# Antibody mutations at the surface of GroES

The target is GroES, the bacterial co-chaperonin that caps the GroEL folding chamber. The binding site spans strands and loops, with lysines and acidic residues set among a tryptophan, a proline and a leucine.

Target sequence: MSQIKPLSDYVLIEPMDSQTTTPSGIVIPDTAKEKPQQGRVIAAGPGKTEDGKTTPLQVAVGQVVMYKKWGGTEVRQEGKDYLLVKEEDILAIVEE

Starting antibody Fv: VH: EVQLVQSGAEVKKPGSSVKVSCKASGGIFTDYDWSWVRQAPGQGLEWMGAIDPLEDITNYAQKFQGRVTITADESTSTAYMELSSLRSEDTAVYYCARMNPSGTAALYWGQGTLVTVSS VL: NFMLTQPHSVSESPGKTVTISCTRSSGIISWNKVQWYQQRPGSAPTTVIYENSKRFSGVPDRFSGSIDSSSNSASLTISGLKTEDEADYYCQSTTYVKSRIIFGGGTKLTVL

All structures and binding outcomes here are computed predictions, not measurements. Antibody residues carry H: for the heavy chain or L: for the light, numbered sequentially along each, while target residues have no prefix. Each design is made from, and compared with, the best so far, called the working design.

## H: aspartate 52 to leucine

Problem: In CDR-H2, H:Asp52 forms salt bridges with Lys33 and Lys69 and lies against Trp70. Can leucine take its place?

Solution: Predicted affinity falls sharply, and no reliable pose emerges. Leucine is similar in size but uncharged, so the lost pairing with the lysines is the likely cause.

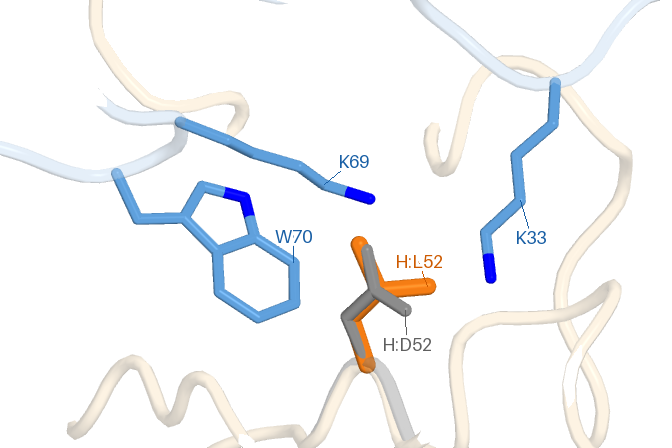
H: aspartate 52 to leucine, overlaid on the earlier pose, with the old side chain gray, the new one orange, and target Lys33, Lys69 and Trp70 blue. Each close-up shows one of several predicted models, with close polar atoms joined by dashes; only those that persist from model to model count as bonds in the text.

## L: tryptophan 31 to glutamine

Problem: L:Trp31, in CDR-L1, has no consistent contact with GroES. Does switching to glutamine matter?

Solution: It brings a predicted gain, and this becomes the working design. Glutamine has no consistent partner either, so the contacts leave the gain unexplained.

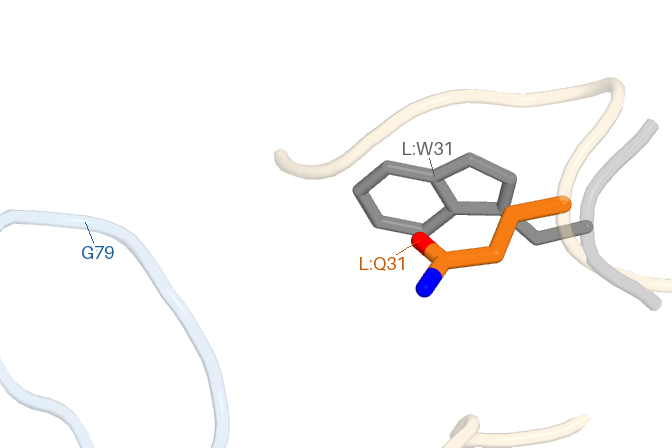
L: tryptophan 31 to glutamine, with Gly79.

## H: aspartate 33 to alanine

Problem: H:Asp33, in CDR-H1, pairs with Lys33 and Lys69 and touches Trp70. What does alanine do?

Solution: The predicted loss is large, and the antibody cannot be placed with confidence. The two lysines probably need this carboxylate as well.

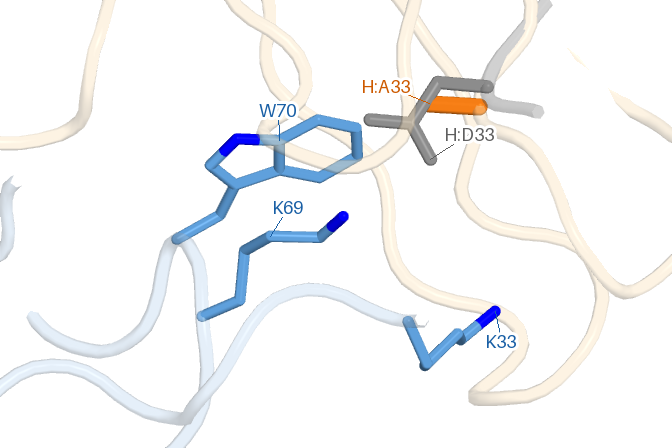
H: aspartate 33 to alanine, with Lys33, Lys69 and Trp70.

## H: aspartate 52 to threonine

Problem: Can small, polar threonine stand in for H:Asp52 beside Lys33, Lys69 and Trp70?

Solution: Predicted affinity falls steeply, with no dependable pose. A hydroxyl can form hydrogen bonds but not salt bridges, which suggests that polarity alone is insufficient.

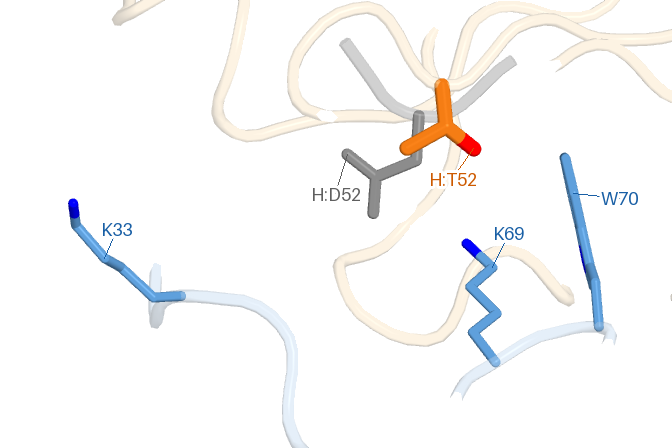
H: aspartate 52 to threonine, with Lys33, Lys69 and Trp70.

## L: tyrosine 96 to threonine

Problem: In CDR-L3, L:Tyr96 rests on Pro15 and hydrogen-bonds to the backbone of Pro15 and Asp17. How does threonine compare?

Solution: Predicted affinity is about level, and the working design stands. Threonine keeps the Pro15 packing without the hydrogen bonds, so those bonds seem to add little.

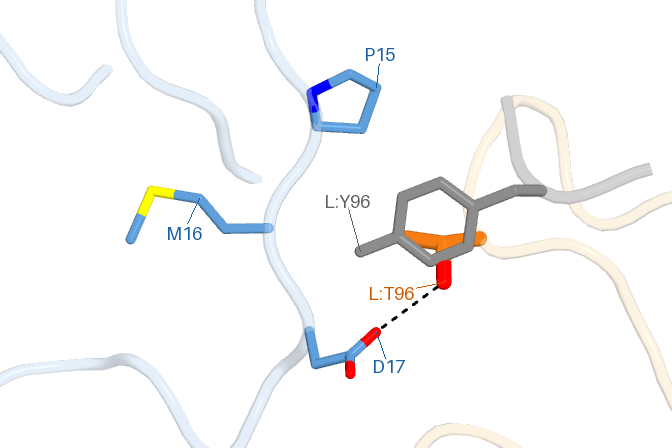
L: tyrosine 96 to threonine, with Pro15, Met16 and Asp17.

## H: aspartate 31 to tyrosine, H: aspartate 52 to tyrosine, L: lysine 98 to threonine

Problem: H:Asp31 grazes Lys33, and H:Asp52 bridges Lys33 and Lys69. L:Lys98 contacts Trp70, Glu74, Leu83 and the Gly72 backbone. What follows from two tyrosines and a threonine?

Solution: A large predicted loss follows, leaving the pose uncertain. Removing H:Asp52 could account for it, although the three effects cannot be separated.

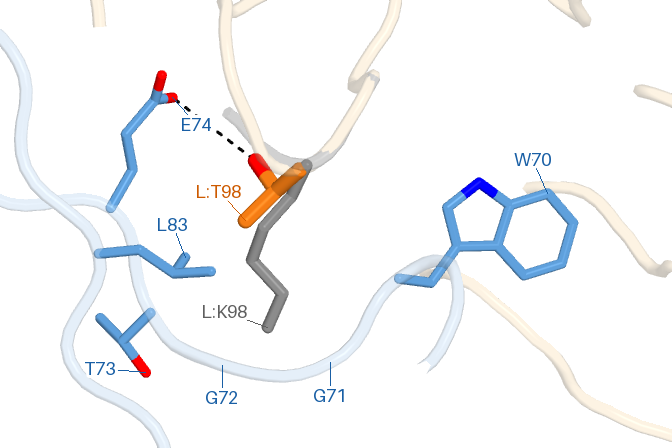
L: lysine 98 to threonine, with Trp70, Gly72, Glu74 and Leu83.

## L: arginine 100 to proline

Problem: L:Arg100, in CDR-L3, forms a salt bridge with Glu74. What happens with proline?

Solution: Predicted affinity falls. Proline finds no lasting partner, and L:Val97 and L:Lys98 lose some packing, though the latter gains a salt bridge to Glu34. Both the missing charge and proline's constrained backbone may contribute.

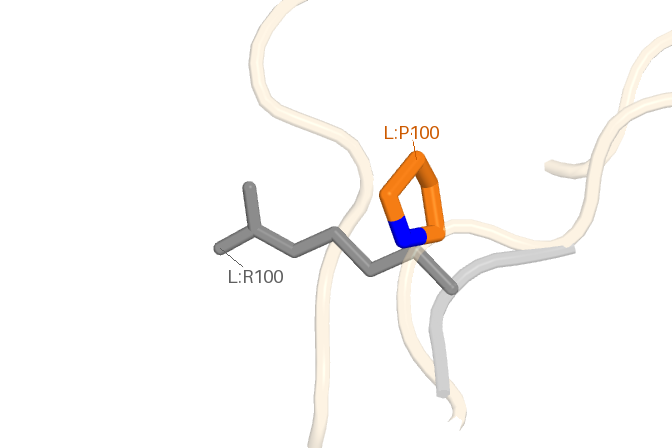
L: arginine 100 to proline, with the earlier antibody overlaid on the new pose.

## L: serine 26 to alanine, L: isoleucine 28 to leucine, L: tyrosine 96 to valine

Problem: In CDR-L1, L:Ser26 brushes Arg76 and L:Ile28 has no regular partner, while L:Tyr96 in CDR-L3 meets Pro15 and Asp17. How do alanine, leucine and valine fare together?

Solution: Predicted affinity rises, and all three enter the working design. L:Ala26 still brushes Arg76, and L:Leu28 reaches Lys80. L:Val96 nestles among Pro15, Glu74, Asp81 and Leu83, with a backbone hydrogen bond to Glu74, taking over contacts from L:Val97. The pose shifts, and H:Pro101 gains a backbone hydrogen bond with Glu34. Compact valine plausibly suits the nonpolar Pro15 and Leu83, but no single mutation can be credited.

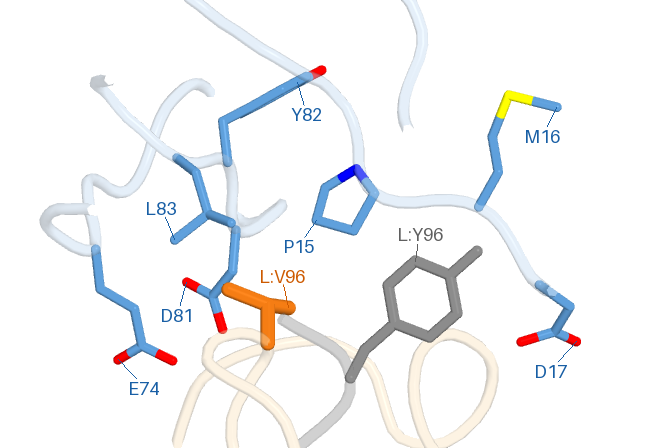
L: tyrosine 96 to valine, with Pro15, Glu74, Asp81 and Leu83.

## L: leucine 28 to glutamate

Problem: L:Leu28 lies against Lys80. What does negatively charged glutamate do there?

Solution: The result is a predicted loss. Glutamate makes no stable contact, and L:Gln31 loses the packing it now has with Lys80 and Asp81. Leucine probably uses the lysine's hydrocarbon stem, and a nearby opposite charge does not guarantee a salt bridge.

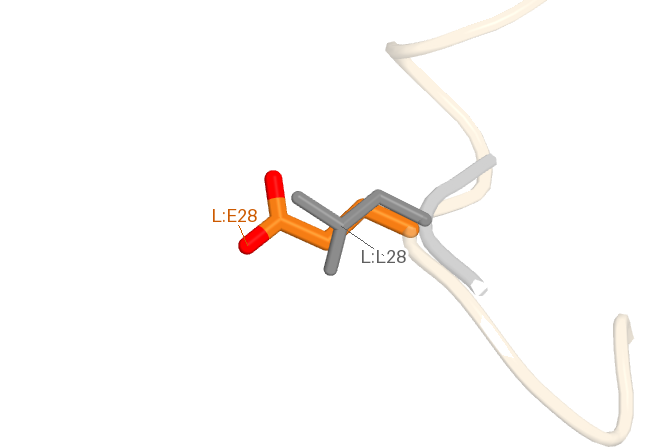
L: leucine 28 to glutamate, with the earlier antibody overlaid on the new pose.

## H: leucine 54 to glutamine

Problem: H:Leu54, in CDR-H2, only skims Lys33. Does glutamine behave differently?

Solution: Predicted affinity holds roughly steady, and leucine stays. Glutamine also just skims Lys33, suggesting a peripheral position.

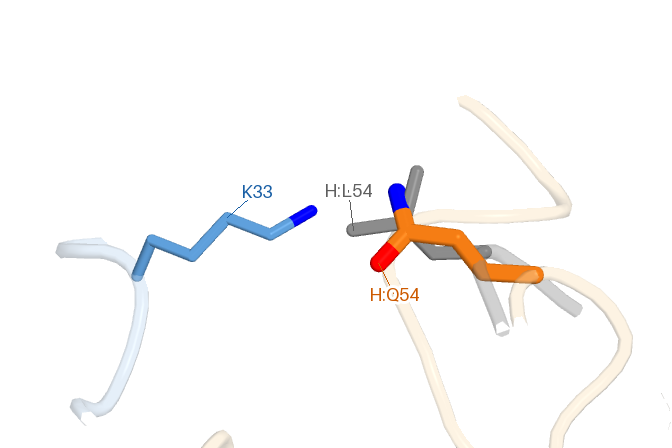
H: leucine 54 to glutamine, with Lys33.

## L: glycine 27 to arginine

Problem: L:Gly27, in CDR-L1, lightly touches Arg76, Gly79 and Asp81. What comes of arginine here?

Solution: Predicted affinity falls. Arginine forms a salt bridge with Asp81 but approaches positive Arg76, while L:Leu28 and L:Gln31 lose Lys80. Repulsion and crowding likely outweigh the new pairing.

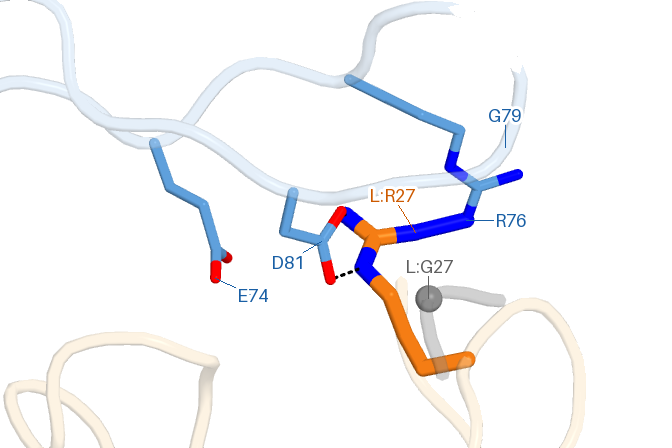
L: glycine 27 to arginine, with Arg76, Gly79 and Asp81.

## H: proline 101 to arginine, L: glycine 27 to tyrosine, L: valine 96 to leucine

Problem: H:Pro101, in CDR-H3, lies along Asp30, Thr31 and Ala32 and bonds to the Glu34 backbone. L:Gly27 borders Asp81, and L:Val96 contacts Pro15, Glu74, Asp81 and Leu83. What do arginine, tyrosine and leucine bring?

Solution: They bring a predicted loss. In a shifted pose, H:Arg101 touches Ala32 and Lys33 without the Glu34 bond. L:Tyr27 takes over its neighbours' contacts with Lys80 and the Asp81 backbone, and L:Leu96 scarcely reaches Pro15. Added bulk may spoil the fit, though each mutation's share is unknown.

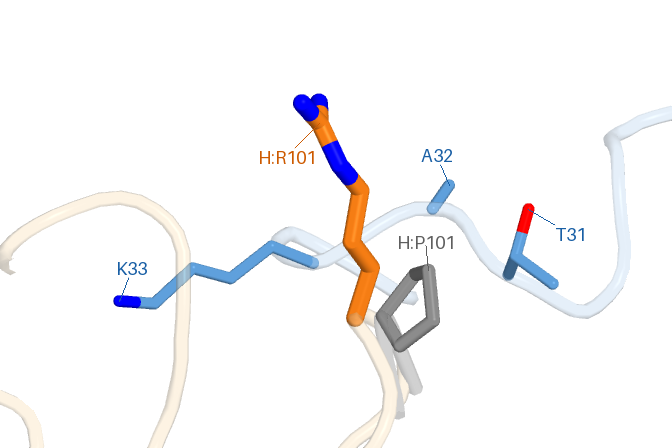
H: proline 101 to arginine, with Thr31, Ala32 and Lys33, the earlier antibody overlaid on the new pose.

## L: valine 97 to serine

Problem: L:Val97, in CDR-L3, touches Trp70 and Glu74, and its backbone hydrogen-bonds to Glu74. How does serine fare?

Solution: A predicted gain makes this the working design. Serine keeps that bond, adding a side-chain hydrogen bond to Glu74 and a backbone one to Gln37. Elsewhere, L:Lys33 pairs with Asp17, while some Trp70 and Glu34 contacts lapse. A hydroxyl probably suits the Glu74 carboxylate better than methyl groups do.

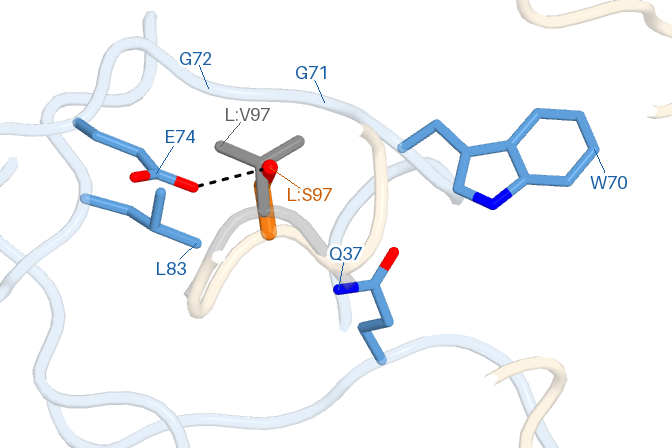
L: valine 97 to serine, with Gln37, Trp70 and Glu74.

## H: isoleucine 57 to phenylalanine

Problem: H:Ile57, in CDR-H2, rests against Lys69 and Trp70. Does phenylalanine's ring make a difference?

Solution: Predicted affinity is essentially unchanged, so isoleucine remains. The ring meets the same residues, while H:Asp52 loses its packing with Lys69. Either hydrophobic side chain seems adequate.

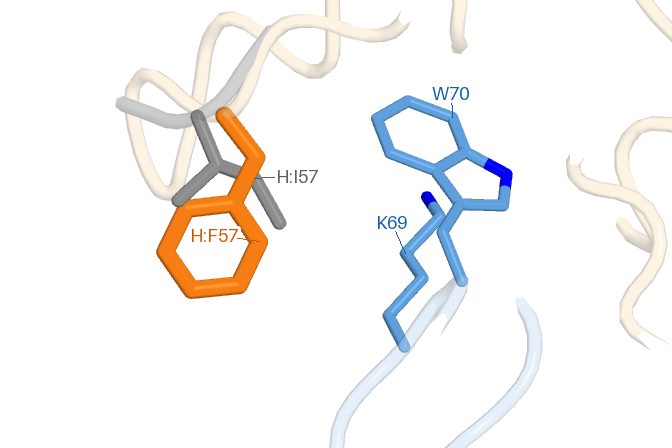
H: isoleucine 57 to phenylalanine, with Lys69 and Trp70.

## H: isoleucine 51 to proline, H: aspartate 52 to leucine, H: isoleucine 57 to valine

Problem: H:Ile51 grazes Trp70, H:Asp52 pairs with Lys33 and Lys69, and H:Ile57 touches Lys69 and Trp70. What if CDR-H2 takes proline, leucine and valine?

Solution: Predicted affinity falls a long way. H:Leu52 touches Trp70 without salt bridges, the other two have no steady partners, and hydrogen bonds to Lys33 and Glu34 disappear elsewhere. The missing aspartate is again a likely cause, though it is not isolated here.

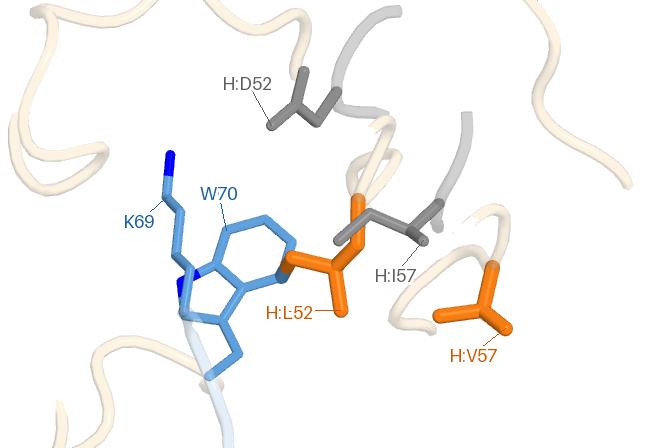
H: aspartate 52 to leucine and H: isoleucine 57 to valine, with Lys69 and Trp70, the earlier antibody overlaid on the new pose.

## H: threonine 30 to serine

Problem: The backbone of H:Thr30, in CDR-H1, hydrogen-bonds to Lys33. What does serine change?

Solution: There is no clear predicted gain or loss, and threonine is retained. The bond persists, presumably because it does not depend on the side chain.

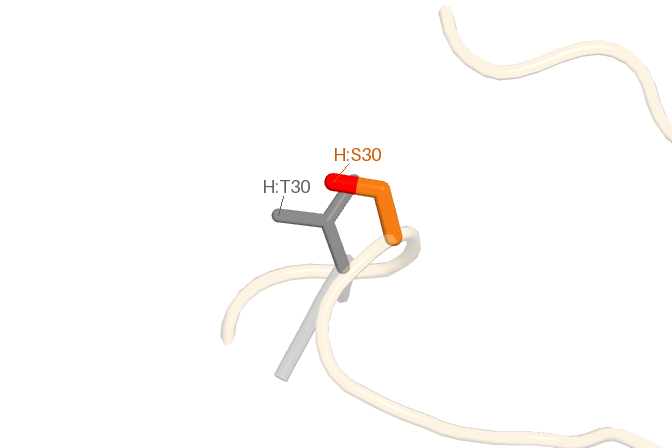
H: threonine 30 to serine in close-up.

## L: glycine 27 to glutamate

Problem: L:Gly27 sits at the edge of Arg76, Gly79 and Asp81. How does glutamate fit?

Solution: This design shows a predicted loss. Glutamate presses against similarly charged Asp81, and L:Leu28 loses Lys80. That contact also vanishes in the arginine and tyrosine designs, suggesting that space is limited whatever the charge.

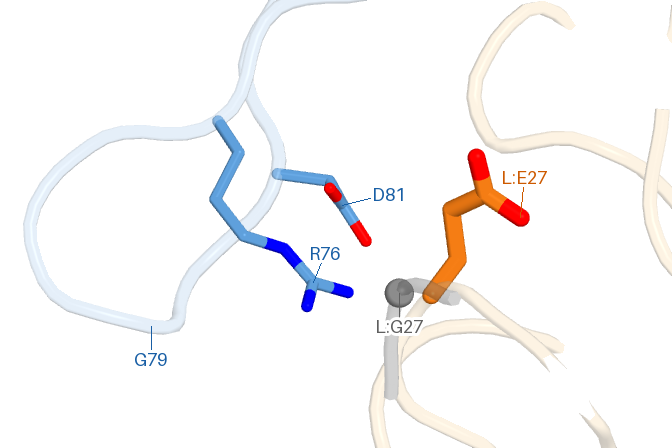
L: glycine 27 to glutamate, with Arg76, Gly79 and Asp81.

## H: proline 101 to serine, L: leucine 28 to isoleucine, L: lysine 98 to glycine

Problem: H:Pro101 follows the target loop from Thr31 to Glu34, L:Leu28 touches Gly79 and Lys80, and L:Lys98 pairs with Glu34. What results from serine, isoleucine and glycine?

Solution: Predicted affinity falls. H:Ser101 keeps only the Glu34 backbone bond, L:Ile28 keeps only Lys80, and L:Gly98 trades the salt bridge for a backbone hydrogen bond to Trp70. Thinner packing and the lost charge may both contribute.

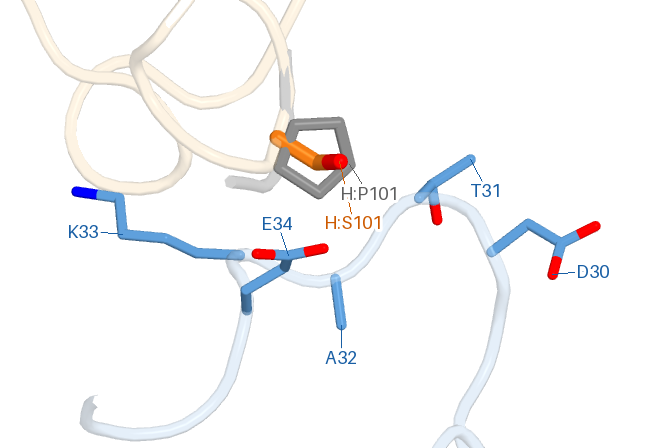
H: proline 101 to serine, with Asp30 through Glu34.

## The resulting antibody

The best design overall is the working design reached with L: valine 97 to serine. It also carries L:Ala26, L:Leu28, L:Gln31 and L:Val96, with the heavy chain unchanged. Its predicted gain over the start is large, and its interface is modelled with confidence.

Final sequence: VH: EVQLVQSGAEVKKPGSSVKVSCKASGGIFTDYDWSWVRQAPGQGLEWMGAIDPLEDITNYAQKFQGRVTITADESTSTAYMELSSLRSEDTAVYYCARMNPSGTAALYWGQGTLVTVSS VL: NFMLTQPHSVSESPGKTVTISCTRSAGLISQNKVQWYQQRPGSAPTTVIYENSKRFSGVPDRFSGSIDSSSNSASLTISGLKTEDEADYYCQSTTVSKSRIIFGGGTKLTVL

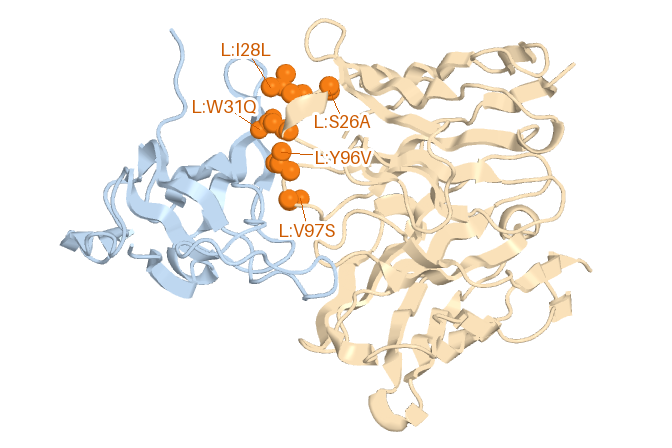
The final complex, with GroES pale blue, the antibody pale orange and side chains that differ from the start as orange spheres.

## What GroES wants from a binder

Above all, the predictions favor negative charge at H:Asp33 and H:Asp52, facing Lys33 and Lys69. Beside them, either isoleucine or phenylalanine at H:57 covers Trp70, while H:30 tolerates serine and H:54 glutamine.

On the light chain, they favor a small hydrogen-bonding residue, L:Ser97, at Glu74, along with glutamine over tryptophan at L:31, nonpolar L:Leu28 against Lys80 and arginine over proline at L:100. Compact L:Val96 near Pro15 and Leu83, positive L:Lys98 at Glu34 and H:Pro101 along the Thr31 loop also appear useful, though that evidence comes from combined mutations.

The predictions argue against neutralizing either key aspartate, putting an acid at L:28, or replacing L:Gly27 with a large or charged residue.